Engineer: The target is a DUF2190 family protein: MATDPRYMSFDHQYVETVQTTAAVEAHRFVTRGGAYPSAGAYAAGVSVYAAPGQGELTAKGYQVDDGTNAVYEGQLNPSTTPFKTSVFPYQGLLSIVTSGIAIVEVDSTATFAIDDAVVANATGQANDGGQGVVLGRALDAITSAGAGQYIRVKLGNEAGA

The starting minibinder is: SYIEYLIIDLFINKKVEVDSVTIKQYPQGLSLDELDRLIEKAMKEKKKEAKKIGKNVLFTVKIPHEVKDN

Analyst: All structures and binding outcomes here are computed, not measured.

Engineer: Is predicted binding preserved, improved, or reduced following F11M+D36N in the binder?

Analyst: Sharply reduced, with no reliable pose. Phe11 lay against the target's Tyr72 and Phe83, while Asp36 made a salt bridge to its Lys60 and a hydrogen bond to its Tyr62. Losing either the ring or the charge could be responsible.

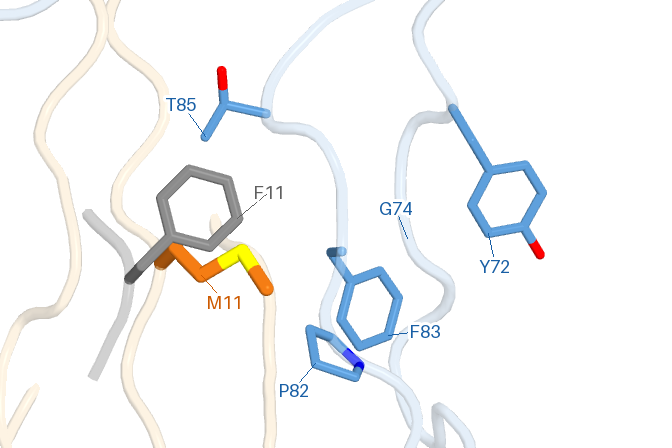
F11M near target Tyr72 and Phe83, with the old side chain gray, the new one orange and target residues blue. Only one of the repeated predictions is pictured each time, with dashes for its possible hydrogen bonds; the description keeps to bonds found in a majority of the models.

Engineer: Does V21T+Q28P make the modelled association less stable?

Analyst: Yes, far less, and the placement becomes uncertain. Threonine puts a hydroxyl where Val21 touched target Tyr62. Proline cannot reproduce the side-chain hydrogen bonding of loop residue Gln28 with target Ser95.

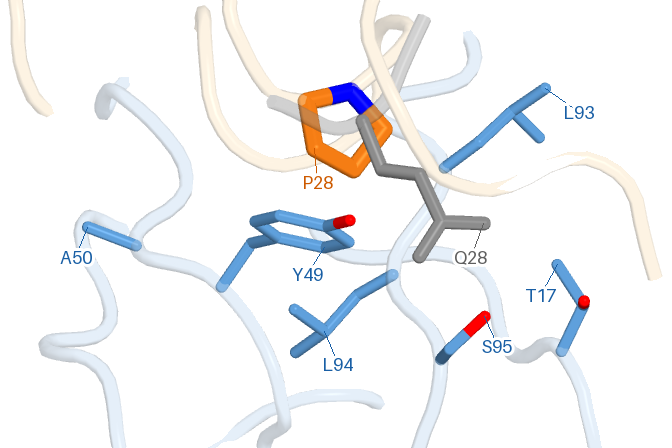
Q28P overlaid on the earlier pose, near target Tyr49, Leu94 and Ser95.

Engineer: Is the L35F+V57A variant predicted to bind more strongly?

Analyst: No, more weakly. In the binder's helix, Phe35 keeps leucine's contact with target Tyr62 and adds target Leu57. Position 57 of the binder has no lasting target contact either way, so the contacts don't explain the decline.

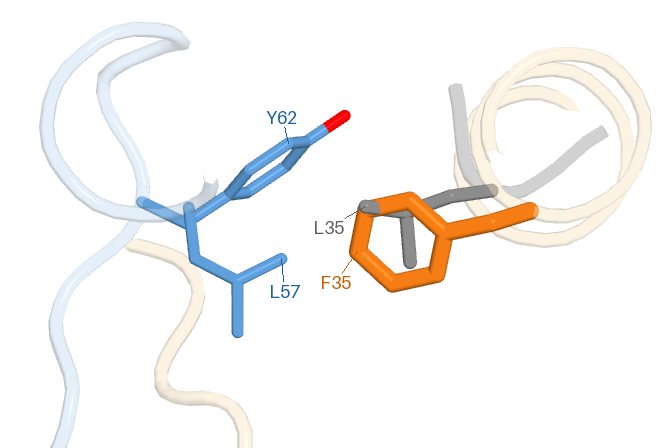
L35F beside target Leu57 and Tyr62.

Engineer: Does Y26W leave predicted binding intact?

Analyst: No, it impairs it. Like tyrosine, tryptophan rests on the target's Pro52, Leu57 and Tyr90 and keeps backbone pairing with its Gln91 and Leu93. Elsewhere, binder Leu58 trades target Phe83 for Glu73 and Gly74, so the larger ring may shift how the binder sits.

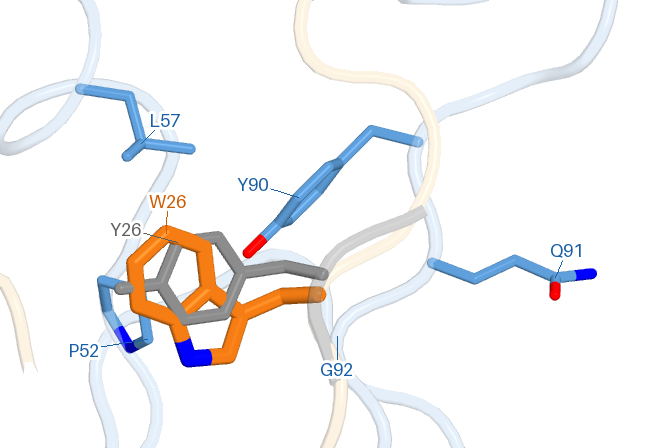
Y26W among target Pro52, Leu57 and Tyr90.

Engineer: Tell me whether P27W+Q28L affects binding in the model.

Analyst: It seems to: binding weakens greatly, leaving no dependable pose. Pro27 only grazed target Leu93, but may have shaped the binder's loop. Leucine also lacks the polar group that Gln28 offered target Ser95.

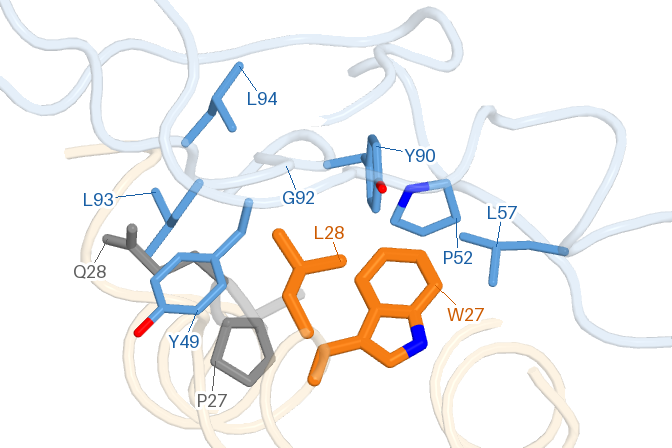
P27W+Q28L overlaid on the earlier pose, near target Tyr49, Leu93 and Leu94.

Engineer: What happens to predicted binding with Q28S?

Analyst: It improves, making this the running best. Serine gives up glutamine's packing on the target's Tyr49 and Leu94, but keeps the hydrogen bonds to Ser95 and adds others to the Leu93 and Leu94 backbone. A short polar side chain probably lets the loop approach that strand closely.

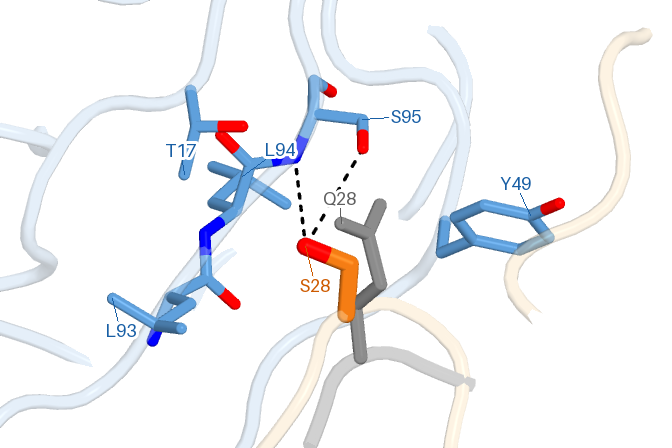
Q28S beside target Leu93, Leu94 and Ser95.

Engineer: Does I23E+Q25K destabilize the predicted complex?

Analyst: Yes, severely, and no convincing pose emerges. Both lie on the binder's second strand, where Gln25 touched target Leu93 and Ile23 nestled among target Leu57, Tyr62 and Tyr90. Burying a carboxylate in that hydrophobic patch is a likely cost, though it isn't tested alone.

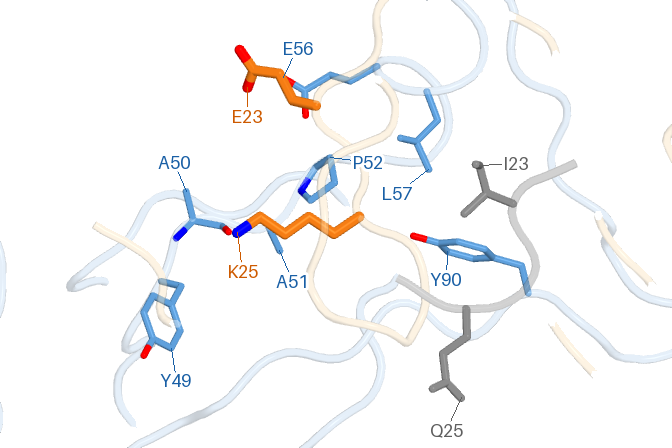
I23E+Q25K overlaid on the earlier pose, near target Pro52, Leu57 and Tyr90.

Engineer: Is I23F+Q25Y expected to bind more strongly?

Analyst: No, much more weakly. Phe23 keeps isoleucine's partners, and Tyr25 moves from target Leu93 to hydrogen bond with Gln91. Binder Leu35 loses target Tyr62, however, hinting that the added bulk disturbs nearby packing.

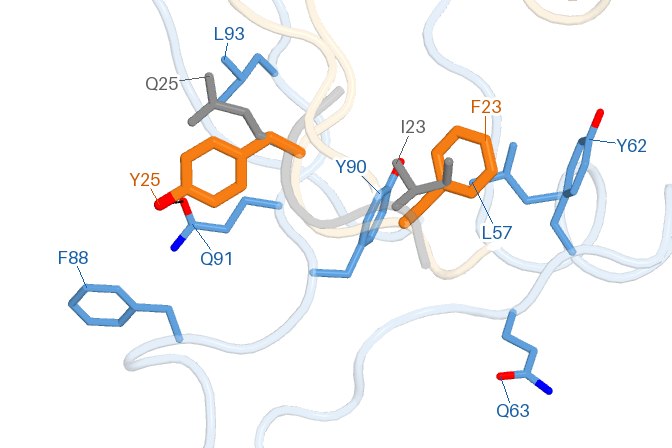
I23F+Q25Y with target Leu57, Tyr62, Tyr90 and Gln91.

Engineer: Does modelled binding survive D9N+Y26W?

Analyst: Yes, and it improves, so both join Ser28 in the running best. Asp9 had no stable contact, whereas Asn9 brushes target Glu73 and Thr85, perhaps easing repulsion from that glutamate. Trp26 keeps tyrosine's partners. Since Y26W alone hurt the starting design, its value may depend on Asn9 or Ser28, or Asn9 may supply the gain.

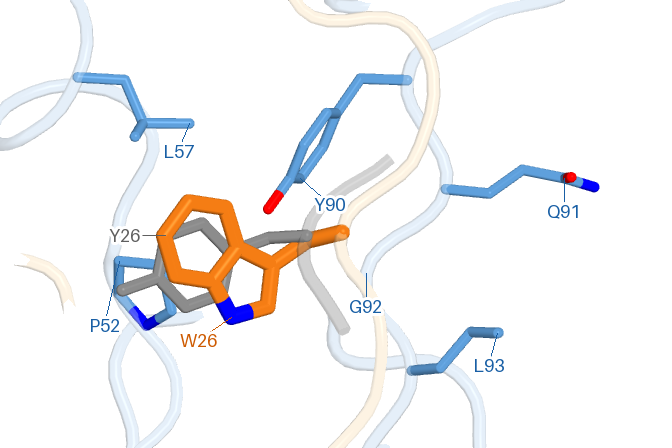
Y26W with target Pro52, Leu57, Tyr90 and Gln91.

Engineer: Tell me whether E17W+V67R changes the prediction.

Analyst: Binding weakens drastically, with no trustworthy pose. Binder Glu17 sat in a loop without a persistent target contact, while Val67 rested on target Tyr49. A long, charged arginine may fit there poorly, but the tryptophan could also matter.

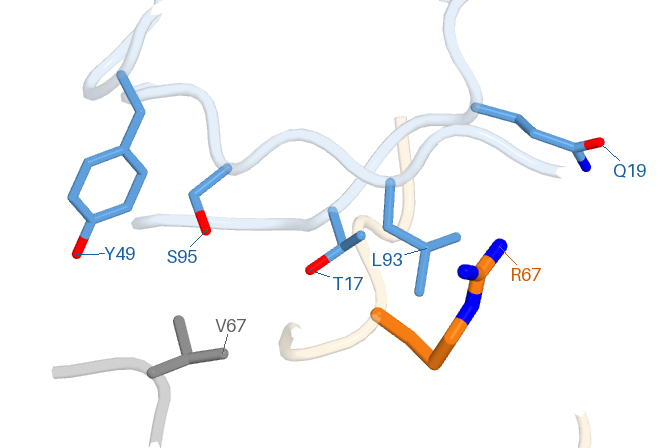
V67R overlaid on the earlier pose, near target Tyr49, Leu93 and Ser95.

Engineer: Is computed binding preserved, improved, or reduced following L35V+N70Q?

Analyst: Greatly reduced. Gln70, at the binder's tip, keeps asparagine's contacts with target Gln13 and Val48. The shorter Val35 only skims target Tyr62, which leucine packed against, and binder Ser28 loses its bond to target Leu94. Looser helix packing is a plausible cause.

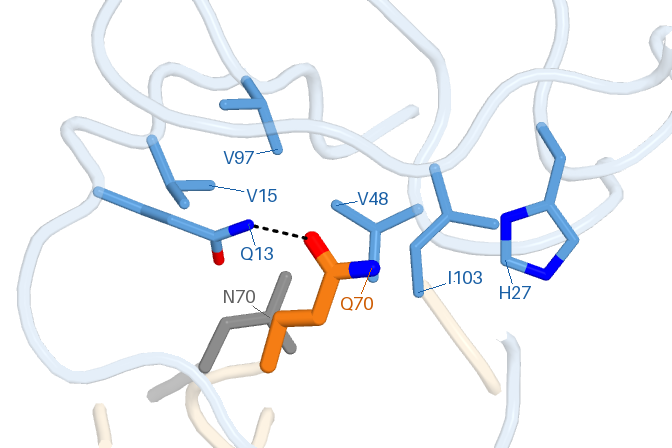
N70Q near target Gln13 and Val48.

Engineer: Does E4Q+S28Q make the predicted association less stable?

Analyst: Yes, far less, and the pose is unresolved. Binder Glu4 touched target Leu93, and Ser28 bonded to the target backbone from Leu93 to Ser95. Glutamine at 28 allowed a pose in the starting design, so its return may not explain the whole loss.

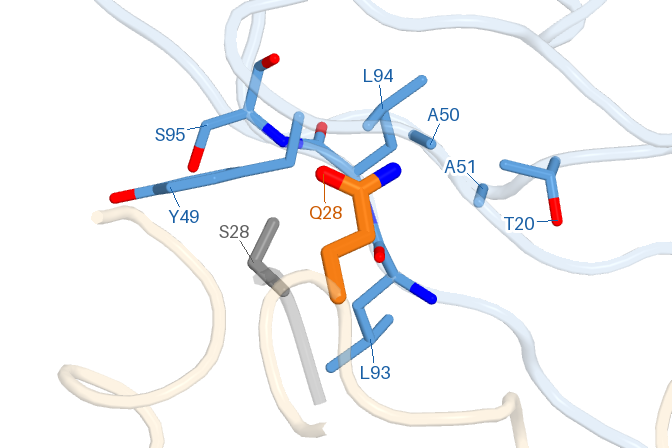
S28Q overlaid on the earlier pose, near target Leu93, Leu94 and Ser95.

Engineer: Is K24Q+Q25R predicted to bind more strongly?

Analyst: Yes, and it becomes the running best. Gln24 keeps lysine's hydrogen bond to the target's Phe88 backbone, adds one to Val87, and packs on Ser86 and Phe88. Arg25 retains target Leu93 and reaches Gln91 with a hydrogen bond. Binder Asn9 and Thr22 also gain bonds to target Thr85, suggesting a snugger fit along that loop.

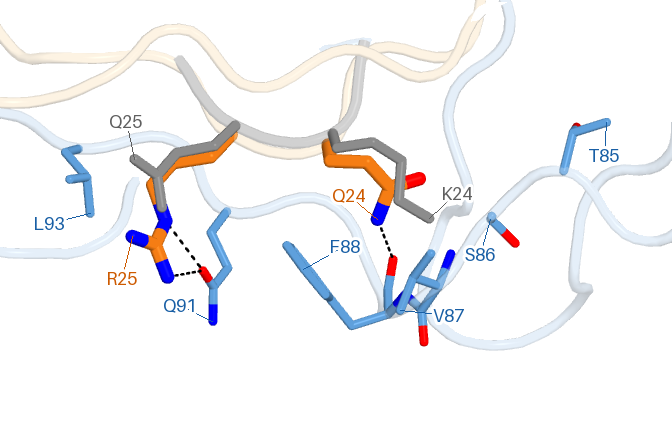
K24Q+Q25R with target Ser86, Val87, Phe88, Gln91 and Leu93.

Engineer: Does I23L+I39L leave predicted binding intact?

Analyst: No, it impairs it badly, and no credible pose remains. Both isoleucines touched target Tyr62, one from the strand and one from the helix. Leucine is similarly hydrophobic but branches differently, so shape probably matters at one or both sites.

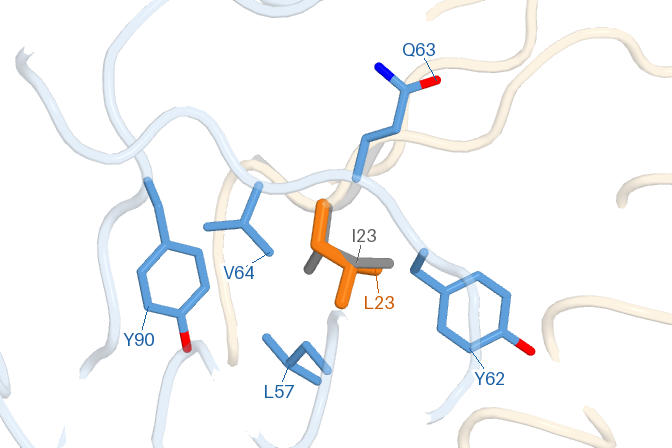
I23L overlaid on the earlier pose, near target Leu57, Tyr62 and Tyr90.

Engineer: Tell me whether S28V+L32S affects modelled binding.

Analyst: It seems to: binding falls steeply and the placement is unreliable. Valine lacks the hydroxyl that Ser28 offered target Ser95. Serine at 32 would cover little of the target's Pro52, Glu56 and Lys60, where leucine lay.

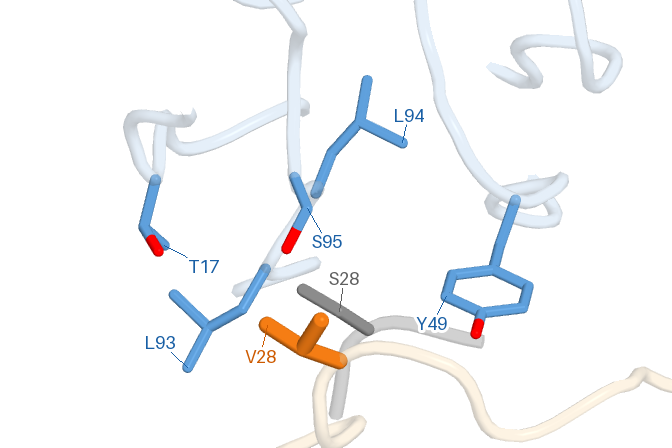
S28V near target Leu93, Leu94 and Ser95.

Engineer: How does predicted binding fare with F11Y+Q24K?

Analyst: It is reduced. Tyr11 keeps the target's Glu73 and Phe83 but trades Thr85 for Gly74. Lys24 hydrogen bonds to target Ser86 and Phe88 but misses Val87. Binder Asn9 and Thr22 lose their bonds to target Thr85, so either mutation may loosen the hold on that loop.

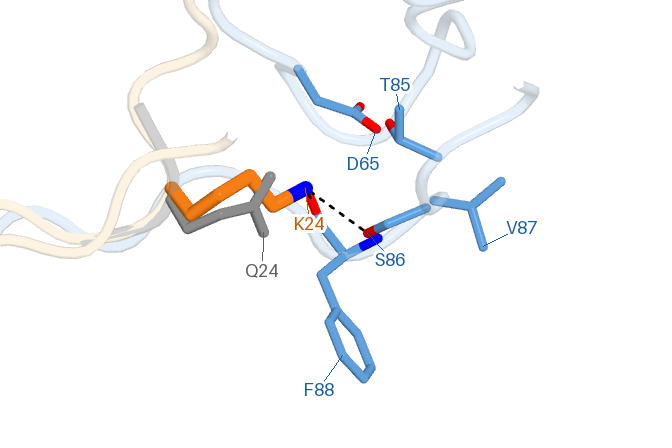
Q24K beside target Thr85, Ser86, Val87 and Phe88.

Engineer: Which design comes out best overall?

Analyst: The one carrying D9N+K24Q+Q25R+Y26W+Q28S, predicted to bind far better than the start, with a confidently modelled interface: SYIEYLIINLFINKKVEVDSVTIQRWPSGLSLDELDRLIEKAMKEKKKEAKKIGKNVLFTVKIPHEVKDN

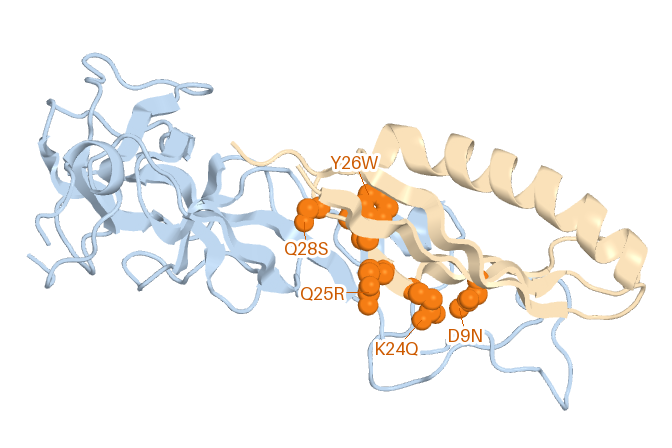
The final complex, with the target pale blue, the binder pale orange and the changed side chains as orange spheres.

Engineer: What does this target want from a binder?

Analyst: The predictions favor a strand, binder residues 21 to 26, whose backbone pairs with the target's Gln63, Gln91 and Leu93. Isoleucine at 23 and an aromatic ring at 26 cover the target's Leu57 and Tyr90. The binder's Val21, Leu35 and Ile39 gather around target Tyr62, with Leu32 and a negatively charged Asp36 meeting target Lys60.

Around that core, they favor hydrogen bonders: a small serine at 28 for target Ser95, Gln24 with Arg25 for the target's Val87, Phe88 and Gln91, and Asn9 and Thr22 for its Thr85. Binder Phe11 and Val67 add packing on target Phe83 and Tyr49, respectively.

They disfavor replacing Ile23, resizing Leu35, or putting a nonpolar residue at 28, although each of those warnings comes from paired mutations.